# Designing a minibinder against an Rrf2 family regulator

The target is an Rrf2 family transcriptional regulator from Buttiauxella.

Target sequence: MKISSKHDAATAILLALTDKPQTLTAISRVTCLSISYLEQLASDLRKAKLIVPHRGPGGGYTLSRPLSEITVADIFSAMDTGSQRKSSGLFAEIRRRVALVVLSDFSAGDKCNAEAQPCTK

Starting binder: DEDEDDEEWDRAEDKAEERWEKIKSSNASKKETYRALRYLLKKLFAILDRANKKRGGHLSFLAELLRKIMKEILKEAVKKR

Modelled complex:
């Protein structure tokens, strides 16, 4: 299982989204990620069908399904464009447990950074 | 630029699997098992912290999740001793 900062960034994007469209500017303000980086991640997340683009006034991105139905394993699949490394034992067990973790599990613990230190602008 | 962190992670993952199998096949006590697993997971965690620091250090969802999962696996492995 390959772990990188883009997986954390993708998680932050999904946690910032709601059932109402959010612009990349709004997401950038909450996550403190650049618009350019968000565009790259949003493309991958859209291809993985985790987010849905909306055009026009009030446009942006929404979640394709509730945070309670998106797992951390979905994020790894979306960010890694191929098969995971074959592993047995410890990391196979970690992968198995990661597939049981839904993003709604993070919502209670993540508010501190987003609300306590919003990006200026 | 993350290629160096990815290679370090891959090496750490391989060593962790090797040590995990060694611990599972040993007659280590509960205390010995706890110490070995905790050191192993701490090293992996240090790699994640360094990678996150390079990117500004404000995103830690995976580190917190892995810590939680690793603690659960550790408790189960110790309990089986």
């Amino acid at each position: 299982m390959k772990i990188s900062s883009k997986h954390d960034a993708a998680t932050a994007i999904l946690l910032a989204l709601t059932d109402k469209p959010q612009t990349l500017t709004a997401i950038s303000r909450v996550t403190c990620l650049s618009i350019s980086y968000l565009e790259q991640l949003a493309s991958d997340l859209r291809k993985a069908k985790l987010i849905v683009p909306h055009r026009g006034p009030g446009g942006g991105y929404t979640l394709s399904r509730p945070l309670s139905e998106i797992t951390v394993a979905d994020i790894f699949s979306a960010m890694d464009t191929g098969s995971q490394r074959k592993s047995s034992g410890l990391f196979a067990e970690i992968r198995r447990r990661v597939a049981l973790v839904v993003l709604s599990d993070f919502s209670a613990g993540d508010k501190c950074n987003a609300e306590a230190q919003p990006c200026t602008k | 630029d993350e290629d160096e962190d990815d290679e370090e992670w891959d090496r750490a993952e391989d060593k962790a699997e090797e040590r995990w199998e060694k611990i599972k096949s040993s007659n280590a006590s509960k205390k010995e098992t706890y110490r070995a697993l905790r050191y192993l997971l701490k090293k992996l965690f240090a790699i994640l912290d360094r990678a996150n620091k390079k990117r500004g250090g404000h995103l830690s969802f995976l580190a917190e999740l892995l810590r939680k999962i690793m603690k659960e696996i550790l408790k189960e492995a110790v309990k089986k001793r």

All structures and changes in binding described here are predictions, not measurements.

## Round 1: D6Q+L59K+S60G+I69T

The change is D6Q+L59K+S60G+I69T, and the predicted hold on the target is tighter. In binder helix 1, D6 only grazes target K2, whereas Q6 rests against it and hydrogen-bonds to the backbone of target M1 and I3. In the binder's loop, K59 gives up packing against target D8 and A9, and G60 changes little. In helix 3, T69 keeps isoleucine's partners, target I94, R97 and V98. The new hydrogen bonds may help, but no replacement is tested alone. All four carry forward.

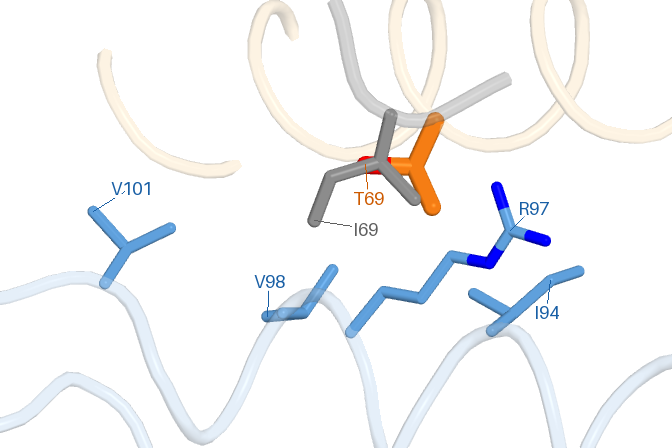
Binder I69T, with the old side chain gray, the new one orange, and target I94, R97, V98 and V101 blue. Throughout, dashed lines are the polar contacts of just the one model drawn; only those that persist from model to model count as bonds in the text.

## Round 2: E2V+E17K+L44E+R55L

E2V+E17K+L44E+R55L severely compromises predicted affinity. The variant cannot be placed reliably on the target, so only the old contacts offer clues. Binder E2 and R55 meet target S5, binder E17 hydrogen-bonds to the backbone of target L90 and F91, and binder L44 lies against that F91. Lysine cannot accept hydrogen bonds as glutamate does, and a charge at 44 probably suits the aromatic ring poorly. The set is dropped.

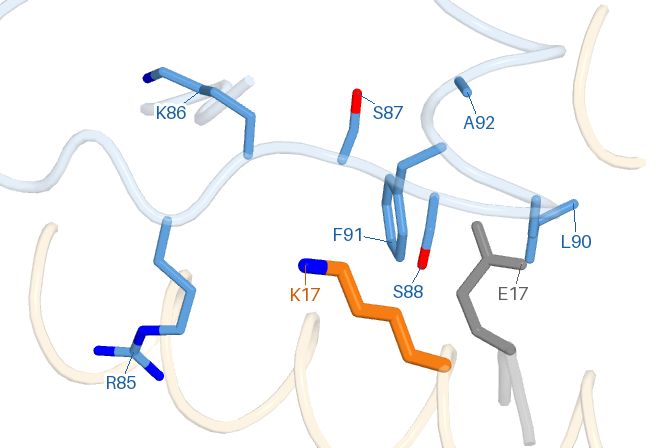
Binder E17K, shown with target R85, S88, L90 and F91.

## Round 3: L62I

Checked computationally, L62I looks like an upgrade. This helix 3 residue keeps target H7, D8 and V72 as neighbors but trades target F106 for F76. Isoleucine branches closer to the backbone, a shape that may fit this largely nonpolar pocket better. Binder H58 also gains contact with target L33. L62I joins the running best.

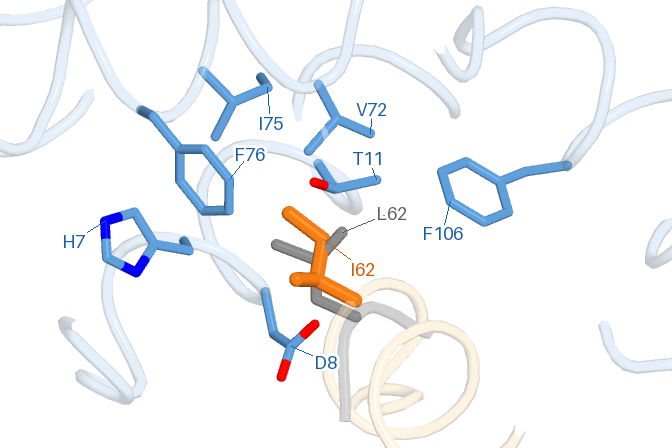
Binder L62I among target H7, D8, V72, F76 and F106.

## Round 4: D14P

The prediction for D14P is probably no real difference. Helix 1 loses the salt bridge from binder D14 to target R85, and proline generally strains a helix. Binder D10 and E13 also pair with that arginine in the starting design, which may make D14 dispensable. The running best stays unchanged.

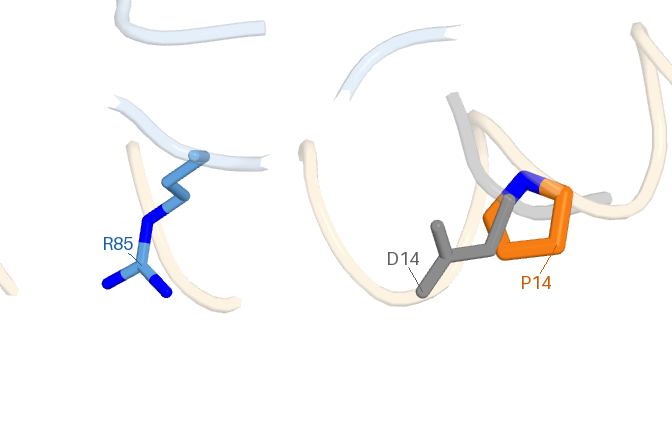
Binder D14P near target R85.

## Round 5: W20Y

With W20Y, predicted affinity falls below the running best. In helix 1, tryptophan leans on target L90; tyrosine keeps that contact and adds target G89, so local contacts do not explain the loss. Farther away, binder Q6 loses its hydrogen bond to target M1. The binder keeps W20.

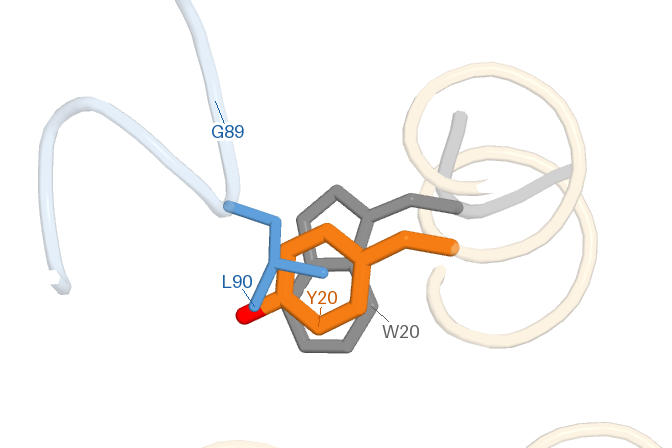
Binder W20Y beside target G89 and L90.

## Round 6: R55A+I73V

The change is R55A+I73V, and the modelled hold tightens. In helix 2, A55 still touches target S5 but gives up arginine's hydrogen bonds to target I3, S4 and S5 and its salt bridge to target D8. In helix 3, V73 retains target L90, E93, I94 and R97. Binder E13 gains a salt bridge to target R95. Smaller side chains may let the helices settle better, though neither replacement can claim the credit. Both carry forward.

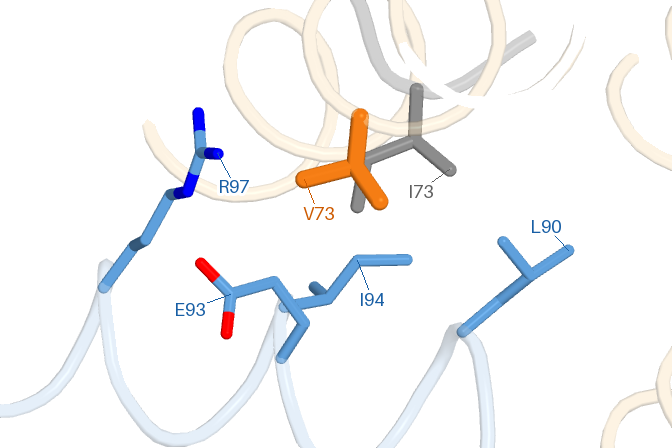
Binder I73V against target L90, E93, I94 and R97.

## Round 7: W20Y+L44Q

W20Y+L44Q compromises computed affinity. Binder Y20 still meets target L90, and Q44 in helix 2 still meets target F91, but with a polar amide where leucine offered a hydrophobic surface. Binder E13 also loses its bridge to target R95. Either replacement could be responsible, and neither is kept.

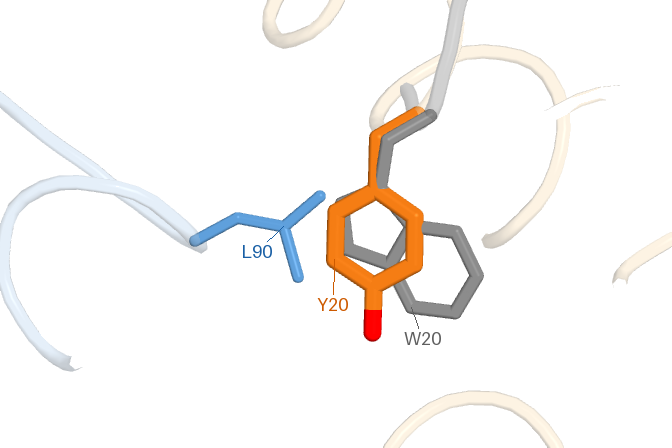
Binder W20Y next to target L90.

## Round 8: W9F+L65I

In the computed comparison, W9F+L65I looks like a downgrade. F9 in helix 1 keeps target I3, and I65 in helix 3 keeps target V98, V101 and F106. These unchanged partners leave the cause unclear, although binder E13 loses its hydrogen bond to target M1 and binder I62 leaves target H7. The pair is discarded.

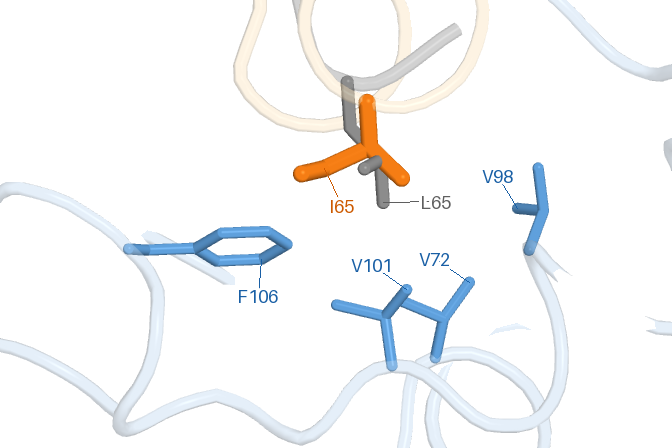
Binder L65I among target V72, V98, V101 and F106.

## Round 9: A16E+A63S

The predicted reading of A16E+A63S is a probable loss in affinity. Binder position 16, in helix 1, still touches target F91, now placing a charge by the ring. In helix 3, S63 turns a marginal contact with target D8 into a hydrogen bond. The cost of partly burying glutamate may outweigh that bond. Neither replacement is kept.

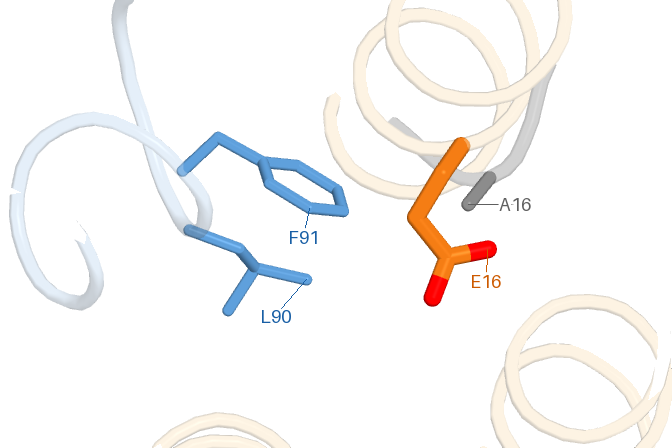
Binder A16E beside target L90 and F91.

## Round 10: I62H

With I62H, expected affinity is diminished versus the running best. Binder H62 adds hydrogen bonds to target T11 and the backbone of target H7, but loses isoleucine's packing against target I75 and F76. This pocket apparently values nonpolar fit above extra hydrogen bonds. Isoleucine stays.

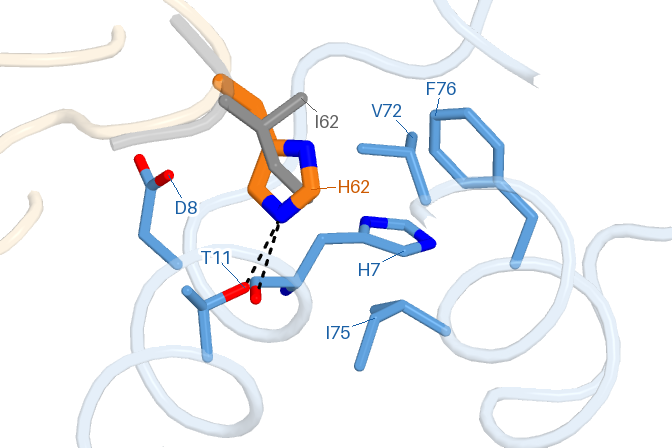
Binder I62H among target H7, T11, I75 and F76.

## Round 11: D10A

The change is D10A, and the predicted hold loosens. Alanine removes a helix 1 salt bridge to target R85 and scarcely reaches that residue. Binder Q6 and E13 also lose their hydrogen bonds to target M1. Compared with binder D14, D10 seems more important for positioning this helix, and it is retained.

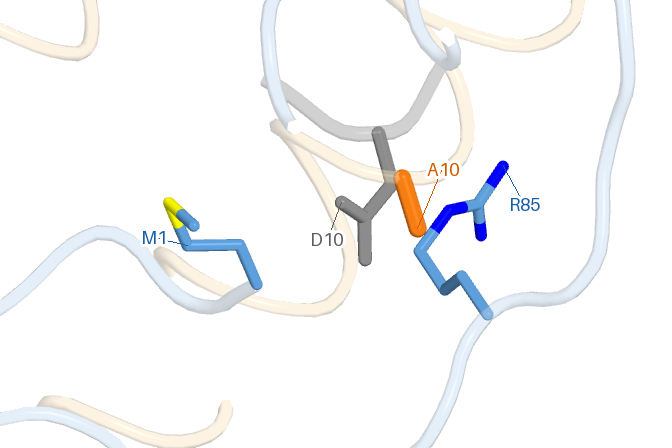
Binder D10A with target M1 and R85.

## Round 12: G57L

G57L leaves predicted affinity about the same. The binder's loop glycine has no stable target partner, while leucine reaches target S5, D8, A9 and L33. Losses elsewhere may offset this: binder E13, F61 and I62 part from target R95, A12 and F76, respectively. The replacement is not adopted.

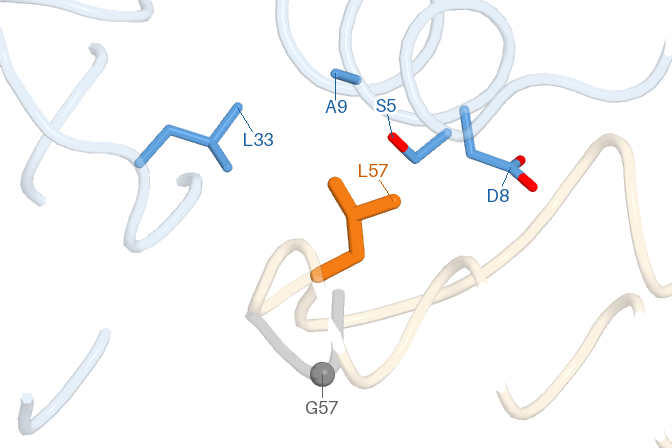
Binder G57L near target S5, D8, A9 and L33, with the old binder laid onto the new pose.

## Round 13: L48D+A51M+G60R+T69F

When modelled, L48D+A51M+G60R+T69F looks like a major downgrade. In helix 2, D48 nearly loses leucine's contact with target I3, and M51 finds no lasting partner. Loop residue R60 only brushes target D8, as glycine did. Bulky F69 in helix 3 trades target I94 for V101. Binder Q6 also loses its hydrogen bonds to the target backbone. Misplaced charge and excess bulk are both plausible causes. None carries forward.

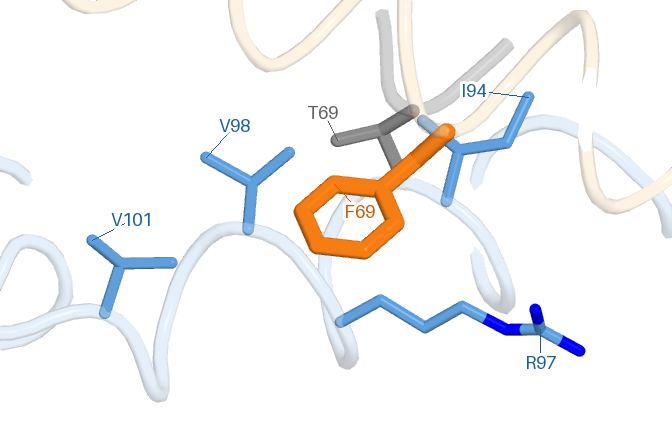
Binder T69F among target I94, R97, V98 and V101.

## Round 14: W20Y+K71T

For W20Y+K71T, the prediction suggests no real difference. Binder Y20 preserves the contact with target L90, and position 71 in helix 3 engages the target neither before nor after. Tyrosine's earlier cost may thus depend on the surrounding sequence, though the contacts do not show why. The running best stands.

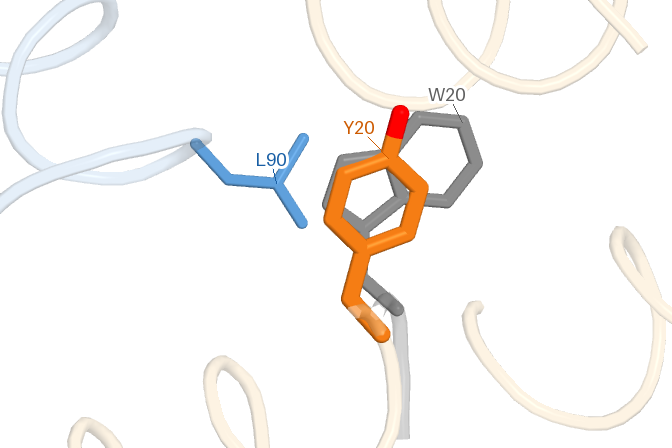
Binder W20Y alongside target L90.

## Round 15: E2S+A51L+A63L+M70R

With E2S+A51L+A63L+M70R, computed affinity drops below the running best. Binder L51 gains packing against target K2, and binder L63 against target I3 and D8. However, S2 in helix 1 loses the hydrogen bond to target S5, and R70 in helix 3 keeps target I94 but loses target F91. Arginine may suit that nonpolar patch poorly, but its effect is not isolated. The set is dropped.

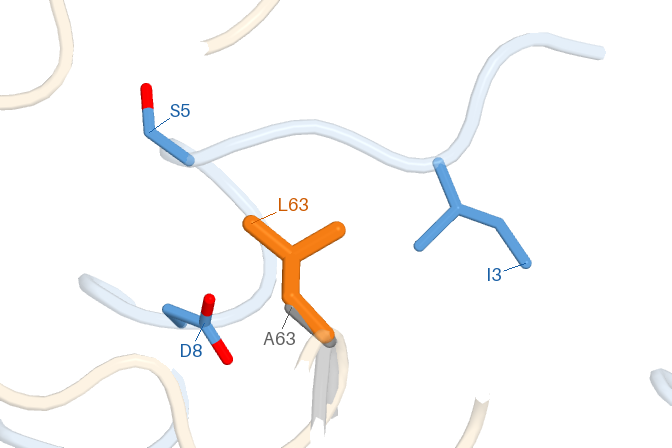
Binder A63L near target I3, S5 and D8.

## Round 16: A51M+G57L

The change is A51M+G57L, and the expected hold is looser. Both positions gain contacts: binder M51 with target I3 and S4, and binder L57 with target D8, A9 and L33. Meanwhile, binder L48 loses target I3, and binder Q6 and E13 lose hydrogen bonds to target M1. Since G57L alone is about neutral, methionine probably causes the loss in this pairing, perhaps by crowding the target's N-terminus. Neither is kept.

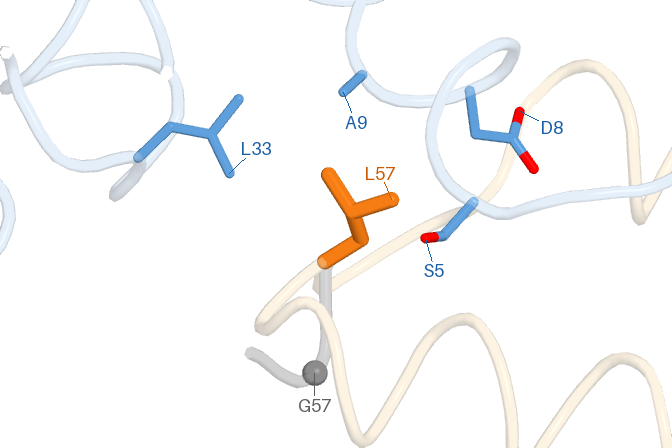
Binder G57L with target D8, A9 and L33, the old binder superimposed on the new pose.

## The final design

The best design comes from round 6 and carries D6Q+R55A+L59K+S60G+L62I+I69T+I73V. It is predicted to bind far better than the start, with a confidently modelled interface.

Final binder: DEDEDQEEWDRAEDKAEERWEKIKSSNASKKETYRALRYLLKKLFAILDRANKKAGGHKGFIAELLRKTMKEVLKEAVKKR

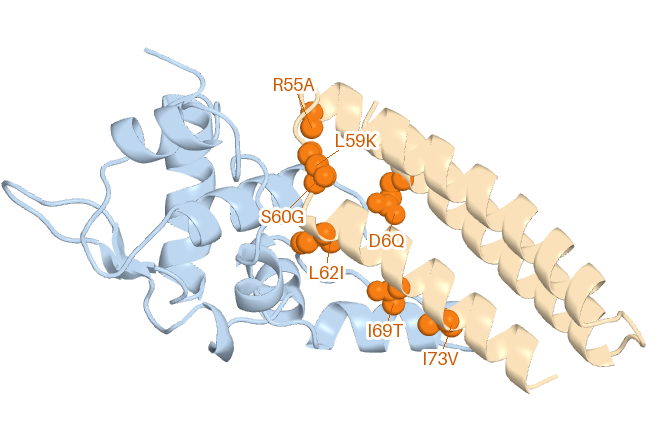
The final complex, with the target pale blue, the binder pale orange and side chains that differ from the start as orange spheres.

## What this target wants

Along binder helix 1, the predictions favor precise polar contacts: Q6 and E13 bonding to the target's N-terminal backbone, an acidic D10 facing target R85, and E17 bonding to the backbone of target L90 and F91. Binder D14 is more expendable, and tryptophan is the safer choice at position 20.

Elsewhere they favor mostly nonpolar packing. Binder A16, L44 and M70 surround target F91, while binder W9 and L48 cover target I3. In helix 3, I62 fills the pocket by target V72 and F76, flanked by binder F61 and L65, and compact T69 and V73 lie against target I94 and R97.

The predictions disfavor histidine at binder position 62 and alanine at 10. Combined replacements also suggest avoiding polar or charged side chains at binder positions 16, 44, 48 and 70, and bulk at 51. Added contacts are not enough when they displace those already holding the interface.